Biochemist: The target is an acylphosphatase from Apilactobacillus: MTNKNIEIIILGRVQGVGFRYSTKKVADRMNLNGFVQNLTDGSVLIHVNGEESIVDEFVSEIKDSPTPYGQVDNMKITNINEIHYKGFIIK

The starting binder is a nanobody: QWQLVESGGGLVQAGGSLRLSCTASGFAVSKPRQGWYRQTAGNEREWVAFILRVGVTDYADSVKGRFTISRDNAKNTVYLQMNSLKPEDTAVYYCATRRVTGLNFKHYWGQGTPVTVSS

Predicted structure:
């Protein structure tokens, strides 16, 4: 079992469509830690920490957009240092 | 070839219930997200409910507490249980999914099943 700590930058129709709220619901269901935040350039920033296989499944769910009106056009994923989050929050 | 077939629509009195079914062929309903939409004449399709791969569900505000989406993987079928129906729920109901390949996707829709709620 291997922990994975990643930053995800998401471009697309991802602000104003409930994307952050739905992302939190998915992360909570999967017992993942981190946060989701709107950035001023219209993108969404996610930090997520958890077991590698669960984090990979989370990325797959987010790629297909967790909202009915959202659309993910691009994802940039970067490994990051471990961050101590308790639960998954909306910033 | 991916196909979706809706059934279960009909005429029902206000306050009544219907269960819509959406049977898939060509793919397993557990793989992509599944959604229900509805459309009245002269309007755009309106999102009603979806179920994600991981089982998270969500609903339009107008149907929360009254409608429930569920999935039976063994029957390759997605359901919409509609309770406490109102005349404004009258519409043609469609199930839908997306096939995602890389960064592209294609929408697949069923033929629609009409629901009429009389007062």
């Amino acid at each position: 079992m291997t922990n994975k700590n990643i930053e995800i930058i998401i471009l697309g129709r991802v602000q104003g469509v409930g994307f952050r709220y739905s992302t939190k619901k998915v992360a909570d269901r999967m017992n993942l830690n981190g946060f989701v935040q709107n950035l001023t350039d219209g993108s969404v920033l996610i930090h997520v920490n958890g077991e590698e296989s669960i984090v990979d499944e989370f990325v797959s769910e987010i790629k297909d957009s967790p909202t009915p009106y959202g659309q993910v056009d691009n994802m940039k994923i970067t490994n990051i240092n471990e961050i101590h989050y308790k639960g998954f929050i909306i910033k | 070839q991916w196909q979706l077939v809706e059934s279960g629509g009909g005429l029902v009195q206000a306050g009544g219930s219907l269960r819509l079914s959406c049977t898939a062929s060509g793919f397993a309903v557990s793989k992509p997200r599944q959604g229900w939409y509805r459309q009245t004449a002269g309007n755009e399709r309106e999102w009603v409910a979806f179920i994600l791969r991981v089982g998270v569900t969500d609903y339009a505000d107008s149907v929360k507490g009254r409608f429930t989406i569920s999935r039976d993987n063994a029957k390759n079928t997605v359901y919409l249980q509609m309770n406490s129906l109102k005349p404004e729920d009258t519409a043609v109901y469609y199930c839908a999914t997306r096939r995602v390949t890389g960064l592209n996707f294609k929408h697949y829709w069923g033929q629609g099943t009409p629901v009429t709620v009389s007062s």

How does it sit?

Structural biologist: The structures and binding effects here are all model predictions, not experimental findings. Numbering runs sequentially along each chain, without an antibody scheme.

The binder's CDR2 lies against two target helices, one bearing Lys25 and Arg29, the other Glu57 and Glu61. The target loop from Ser65 to Tyr69 meets binder Arg33, Trp47 and Phe50. In CDR3, Arg98 forms a salt bridge with target Asp64, and Phe105 rests on target Gln71. Each design is compared with the template, the best binder so far.

Biochemist: Characterise the effect of swapping Leu52 to Arg, Gly55 to Tyr and Asp58 to Ser.

Structural biologist: Leu52 contacts target Glu61 and Pro66, Gly55's backbone hydrogen-bonds to target Arg29, and Asp58 grazes target Ser22 and Lys25. Predicted binding suffers badly. No reliable pose emerges; crowding in CDR2 is plausible, but no single swap can be blamed.

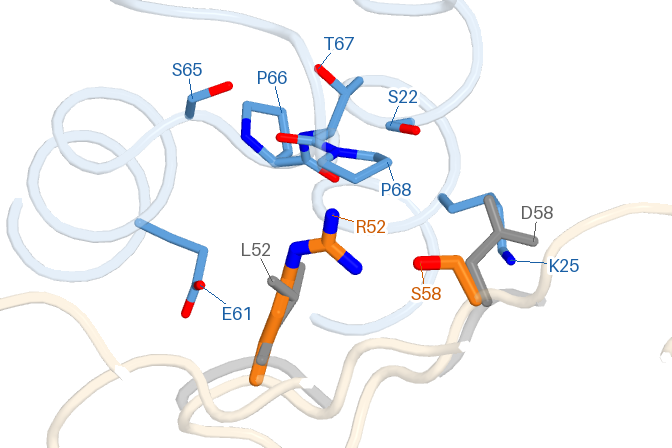
Leu52 to Arg and Asp58 to Ser laid onto the earlier pose, with old side chains gray, new ones orange, and target residues including Lys25, Glu61 and Pro66 blue. These views use one predicted model apiece and draw its polar contacts as dashes; the text goes by what most predictions agree on, which may be fewer bonds.

Biochemist: Briefly, Val54 to Tyr and binding?

Structural biologist: Val54 nestles against target Met30 and Glu61, its backbone bonding to target Arg29 and Glu61. The swap severely impairs predicted binding. The model cannot place the binder confidently, probably because the ring is too large for the space between the helices.

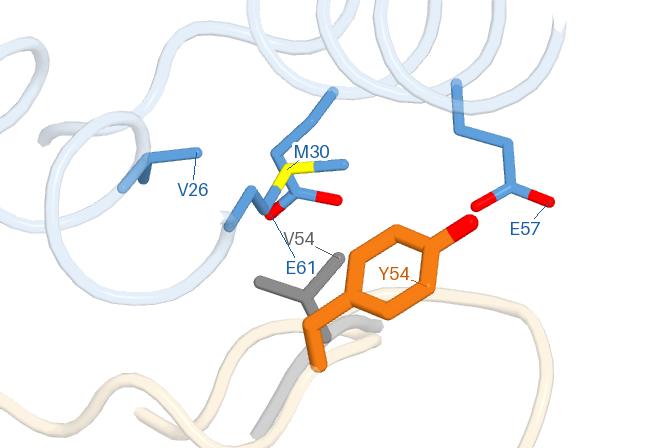
Val54 to Tyr, with target Val26, Met30, Glu57 and Glu61.

Biochemist: Should I prioritize Thr57 to Asp?

Structural biologist: Thr57 hydrogen-bonds through its backbone to target Lys25. There is no particular reason to; predicted binding is about the same, and the template stays. Aspartate keeps that bond, which presumably depends little on the side chain.

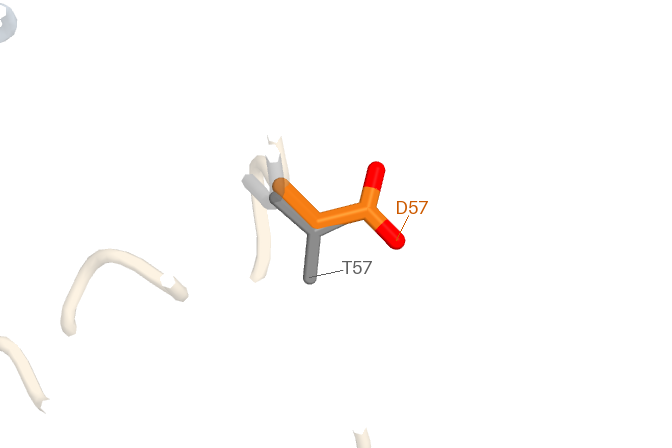
Thr57 to Asp, with no target residue close enough to draw.

Biochemist: What is the effect of Arg33 to Phe, Arg53 to Lys and Leu103 to Ser?

Structural biologist: Arg33 bonds to the target backbone at Ser65 and Thr67, Arg53 pairs with target Glu57, and Leu103 brushes target Asp73. Predicted binding improves, and this becomes the template.

Phe33 lies against target Thr67 and Pro68, Lys53 bonds to target Ser60 and touches Glu61, and Ser103 has no lasting contact. Binder Tyr37 and Arg98 gain hydrogen bonds to the target loop's backbone, though Arg98 loses its salt bridge and Phe50 some packing. The loop may fit better overall, but the swaps' contributions cannot be separated.

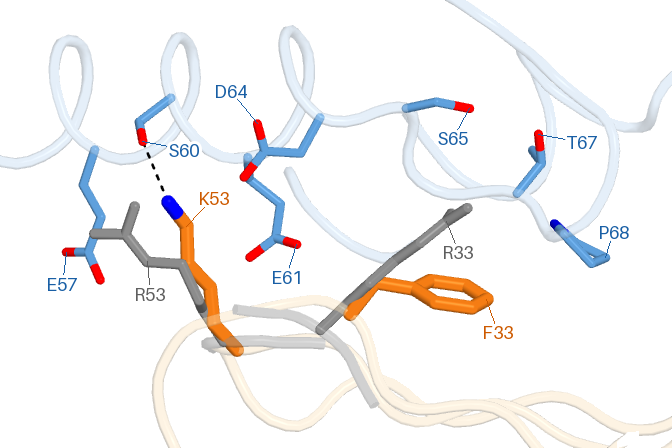
Arg33 to Phe and Arg53 to Lys, with target Glu57, Ser60, Thr67 and Pro68.

Biochemist: In short, what does Phe105 to Thr do?

Structural biologist: Phe105 now leans on target Asp64 and Gln71. The swap improves predicted binding and is carried forward. Thr105 makes no persistent contact, but binder Arg98 regains its salt bridge with target Asp64, so the ring may have been hindering that pairing.

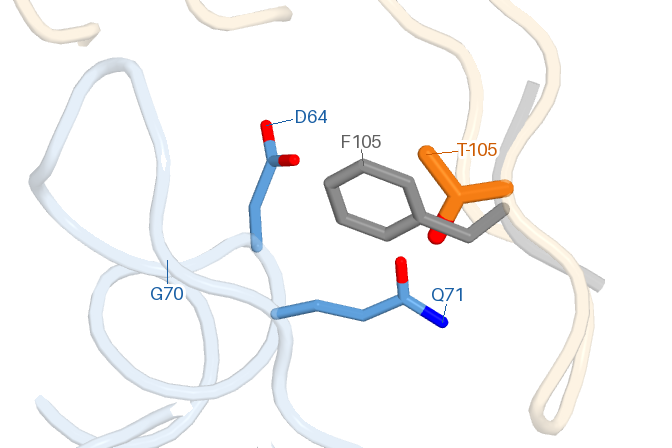
Phe105 to Thr, with target Asp64, Gly70 and Gln71.

Biochemist: Is a design with Arg98 to Lys, Thr105 to Val and His107 to Met worth making?

Structural biologist: Besides its salt bridge, Arg98 bonds to the target backbone at Asp64, Ser65, Thr67 and Pro68; the other two have no regular partners. Deprioritize it: predicted binding falls steeply, with no dependable pose. Disturbing the arginine's network may contribute, though this design does not isolate that.

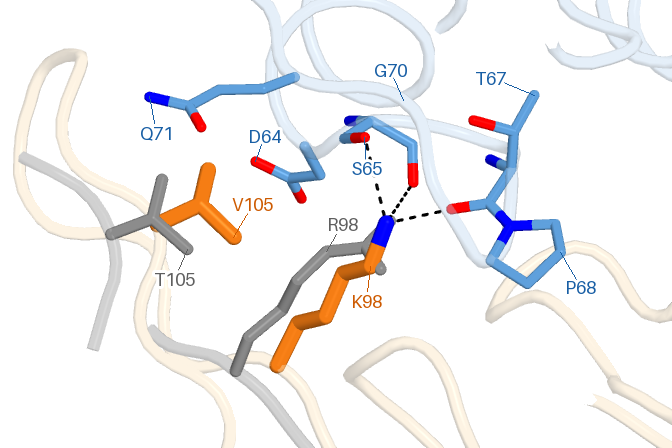
Arg98 to Lys and Thr105 to Val, with target Asp64, Pro68 and Gln71.

Biochemist: How does binding respond to Leu52 to Trp, Thr57 to Tyr and Asp58 to Phe?

Structural biologist: Leu52 sits on target Glu61 and Pro66, while target Lys25 bonds to Thr57's backbone and now forms a salt bridge with Asp58. Modelled binding suffers greatly. No convincing complex forms, perhaps because the aromatic rings overfill this face of CDR2.

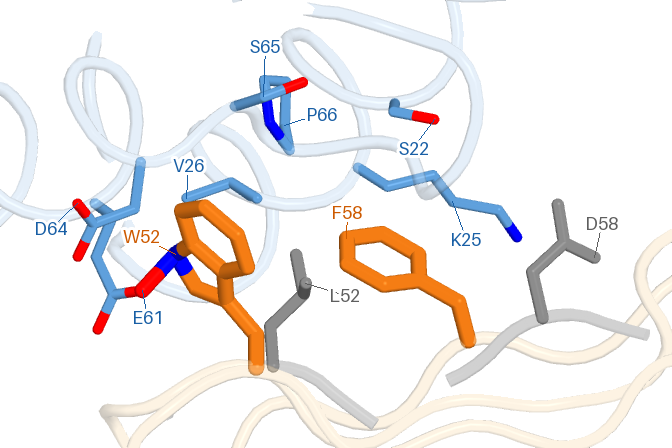
Leu52 to Trp and Asp58 to Phe, with target Lys25, Glu61 and Pro66.

Biochemist: Briefly, Arg98 to Lys alone?

Structural biologist: Arg98 holds target Asp64 and the adjoining loop backbone. The swap impairs predicted binding. Lysine still bonds to the target backbone at Asp64, Ser65 and Thr67, but loses Pro68 and the salt bridge, and binder Phe33 loses a backbone bond to target Asp64. Arginine's broader charged group probably reaches more partners at once.

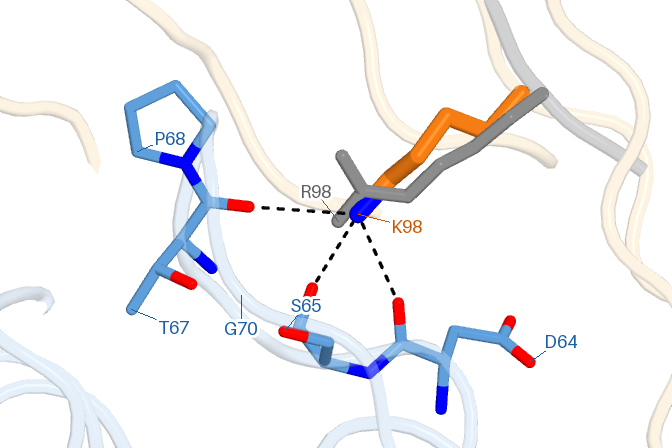
Arg98 to Lys, with target Asp64, Ser65, Thr67 and Pro68.

Biochemist: Should Leu52 to Tyr be a priority?

Structural biologist: Leu52 fits against target Glu61 and Pro66. No, expected binding drops sharply, and the binder's placement becomes uncertain. This single swap suggests a tight space, consistent with the designs carrying arginine or tryptophan there.

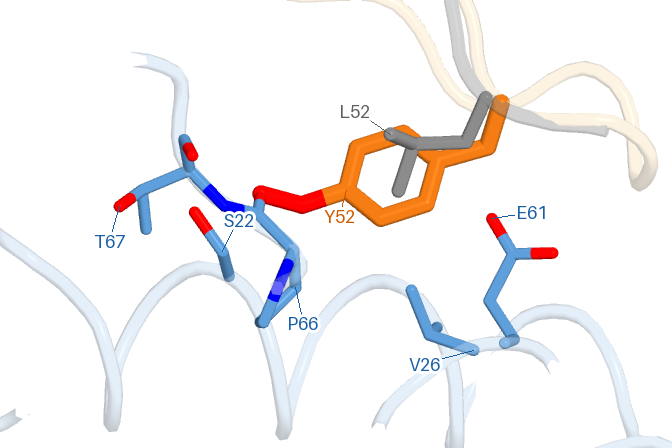
Leu52 to Tyr, with target Val26, Glu61 and Pro66.

Biochemist: Characterise Asp58 to Gly, Arg98 to Met and Ser103 to Asn.

Structural biologist: Asp58 pairs with target Lys25, Arg98 grips target Asp64 and the loop, and Ser103 skims target Asp73. Computed binding suffers heavily, leaving no trustworthy pose. Methionine's side chain cannot donate arginine's hydrogen bonds, a likely cost, although the other swaps may matter too.

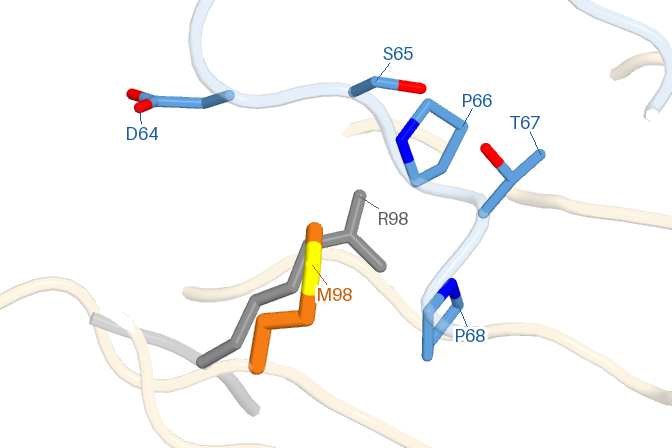
Arg98 to Met, with target Asp64, Ser65, Thr67 and Pro68.

Biochemist: And binding with Pro32 to Tyr, Asp58 to Met and Arg98 to Lys?

Structural biologist: Pro32 only just reaches target Asp64; Asp58 and Arg98 form salt bridges with target Lys25 and Asp64, respectively. The combination improves predicted binding and becomes the template.

Tyr32 has no stable contact, Met58 lies along target Tyr21 and Lys25, and Lys98 bonds to the target backbone at Asp64, Ser65 and Thr67. Binder Lys53 now pairs with target Asp64 and Ser103 settles against target Asp73, while binder Phe33 loses its backbone bond. Since Lys98 alone is unfavourable, the gain probably involves Met58 or Tyr32.

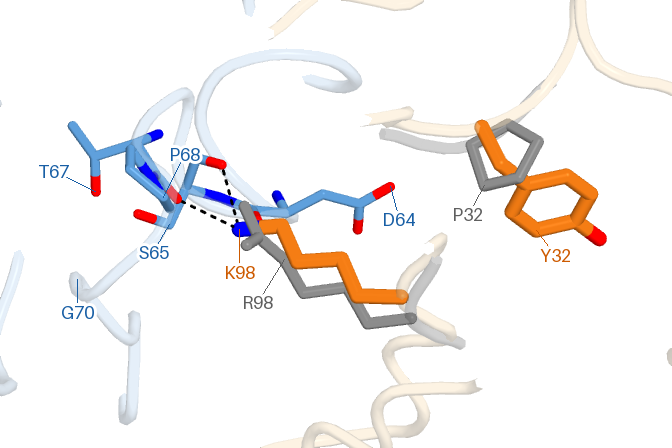
Arg98 to Lys and Pro32 to Tyr, with target Asp64, Ser65 and Thr67.

Biochemist: Would you prioritize Val54 to Ile, Ser103 to Pro and Thr105 to Asp?

Structural biologist: Val54 is enclosed by target Val26, Met30, Glu57 and Glu61. Ser103 touches target Asp73 and bonds through its backbone to target Gln71, which Thr105 grazes. No, predicted binding falls a long way, without a credible pose. Isoleucine might crowd the helices, or proline distort CDR3; the cause is unresolved.

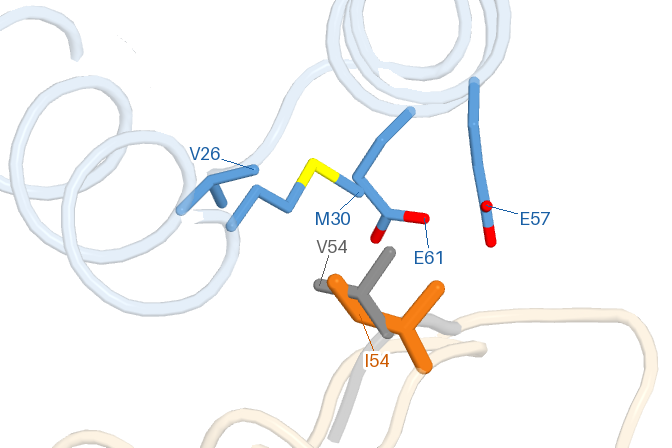
Val54 to Ile, with target Val26, Met30, Glu57 and Glu61.

Biochemist: What effect does Met58 to His have?

Structural biologist: Met58 rests on target Tyr21 and Lys25. Predicted binding improves, so histidine joins the template. It keeps both contacts and adds packing and a hydrogen bond with target Ser22. Binder Tyr37 gains contact with target Tyr69, while Phe33 leaves target Thr67. A compact polar ring seems suited to both packing and bonding here.

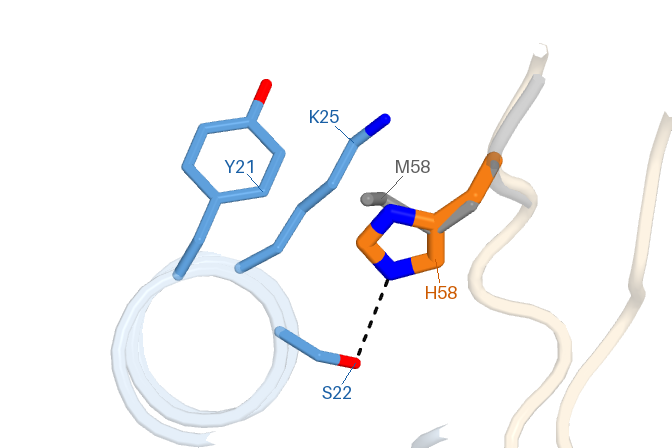
Met58 to His, with target Tyr21, Ser22 and Lys25.

Biochemist: Briefly, Phe50 to Ala?

Structural biologist: Phe50 covers target Thr67 and Pro68. The swap strongly impairs modelled binding. Alanine makes no lasting contact, binder Tyr37 loses target Tyr69, and binder Gly55 loses its bond to target Arg29. The ring probably helps seat the wider interface.

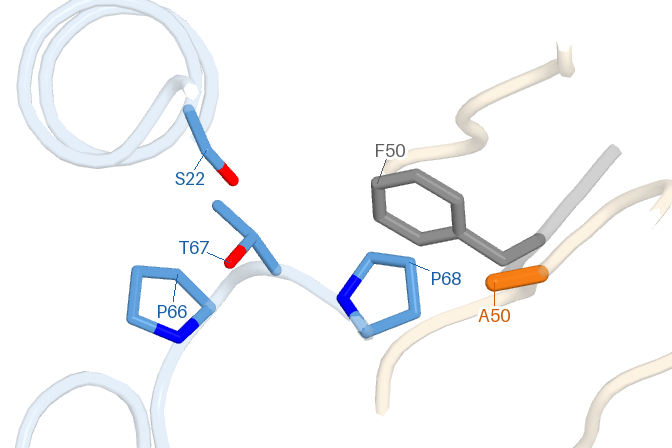
Phe50 to Ala, with target Pro66, Thr67 and Pro68.

Biochemist: Should I choose Phe33 to Pro, Gln34 to Thr and His58 to Glu?

Structural biologist: Phe33 touches target Pro68, Gln34 has no regular partner, and His58 engages target Tyr21, Ser22 and Lys25. No, predicted binding plunges, and no clear pose remains. Losing either contacting ring could contribute, as could proline's constraint on the backbone.

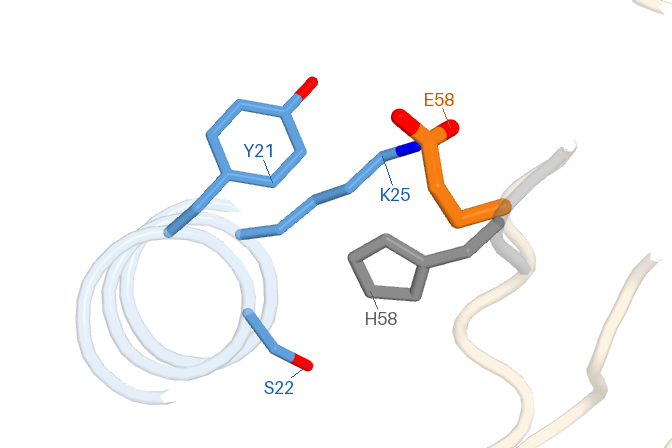
His58 to Glu laid onto the earlier pose, with target Tyr21, Ser22 and Lys25.

Biochemist: Describe the effect of Val56 to Ala.

Structural biologist: Val56 tucks against target Lys25, Val26 and Arg29. Predicted binding suffers severely, with no settled placement. Alanine is probably too small to cover the nonpolar patch formed by the target's valine and the stems of its charged neighbours.

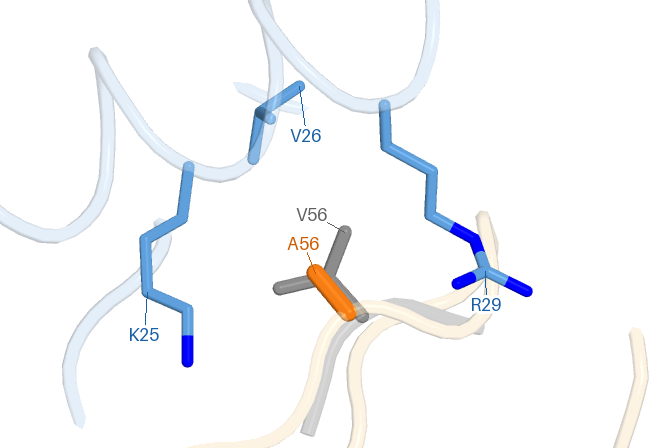
Val56 to Ala, with target Lys25, Val26 and Arg29.

Biochemist: His58 to Tyr and binding, in brief?

Structural biologist: His58 bonds to target Ser22 and fits against target Tyr21 and Lys25. The swap greatly impairs computed binding, and the pose is unreliable. Being aromatic seems insufficient: tyrosine is longer and may be unable to reproduce histidine's hydrogen-bond geometry.

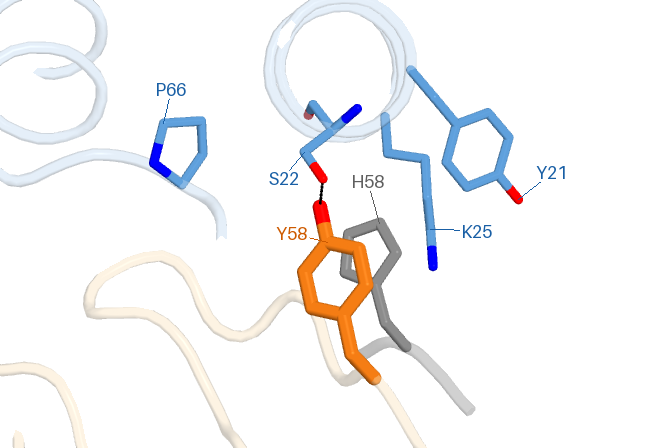
His58 to Tyr, with target Tyr21, Ser22, Lys25 and Pro66.

Biochemist: Do Val56 to Asp, Val100 to Tyr and Asn104 to Ala deserve priority?

Structural biologist: Val56 covers the patch around target Val26, Val100 contacts target Asp64, and Asn104 brushes target Gln71. No, expected binding falls drastically, and the model finds no secure arrangement. Burying a charge at binder position 56 may be costly, but the CDR3 swaps could also be responsible.

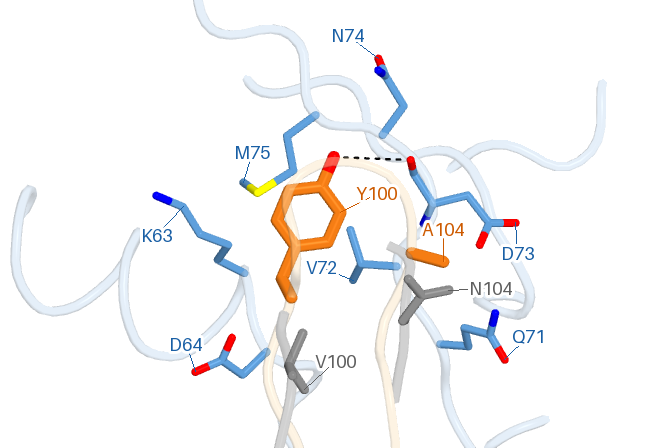
Val100 to Tyr and Asn104 to Ala, with target Asp64, Gln71 and Asp73.

Biochemist: Characterise Phe33 to Tyr, Lys98 to Arg and Thr101 to Ser.

Structural biologist: Phe33 meets target Pro68, Lys98 bonds to the target backbone at Asp64, Ser65 and Thr67, and Thr101 has no consistent contact. Predicted binding is essentially unaltered, so the template stays. Tyr33 keeps the packing and Arg98 adds a bond to target Pro68's backbone, while binder Tyr37 loses target Tyr69. These conservative changes may simply balance out.

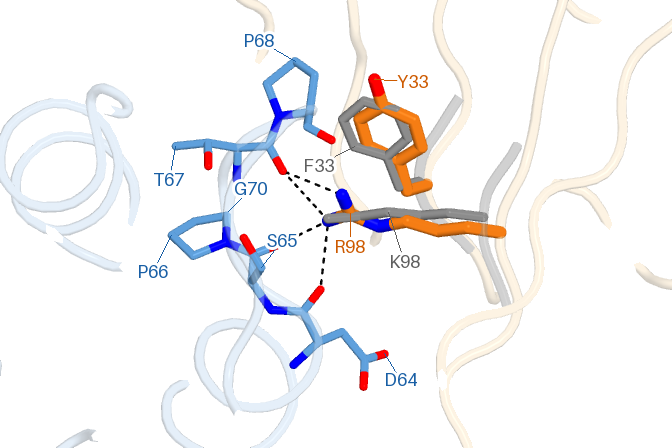
Lys98 to Arg and Phe33 to Tyr, with target Asp64, Ser65, Thr67 and Pro68.

Biochemist: Which design ranks best overall?

Structural biologist: The one carrying Pro32 to Tyr, Arg33 to Phe, Arg53 to Lys, Asp58 to His, Arg98 to Lys, Leu103 to Ser and Phe105 to Thr. Its interface is confidently modelled, and its predicted binding is far better than the start's.

Its sequence is: QWQLVESGGGLVQAGGSLRLSCTASGFAVSKYFQGWYRQTAGNEREWVAFILKVGVTHYADSVKGRFTISRDNAKNTVYLQMNSLKPEDTAVYYCATKRVTGSNTKHYWGQGTPVTVSS

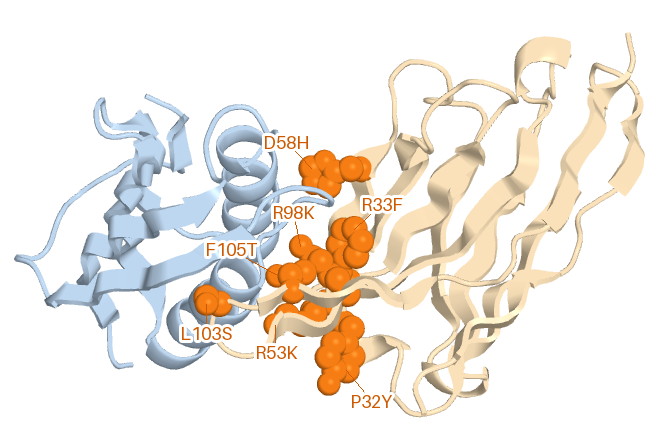
The whole final complex, with the target pale blue, the binder pale orange, and side chains that differ from the start as orange spheres.

Biochemist: So what does this target want from a binder?

Structural biologist: The predictions favor a closely fitted CDR2 against the target's helices: Leu52, Val54 and Val56 for nonpolar packing, backbone hydrogen bonds from positions 54, 55 and 57, and histidine at 58 beside target Ser22. Around target Pro68 and Tyr69 they favor aromatic binder residues, with Phe50 supported by Tyr37, Trp47 and phenylalanine or tyrosine at 33. Target Asp64 and the neighbouring backbone suit positively charged hydrogen-bond donors, namely binder Lys53 and, depending on context, arginine or lysine at 98. At binder position 105, threonine is preferred to phenylalanine.

They argue against large rings at binder positions 52 and 54, tyrosine at 58, and trimming Phe50 or Val56 to alanine. Removing the charge at 98 or adding one at 56 also looks risky, though that rests only on combined swaps.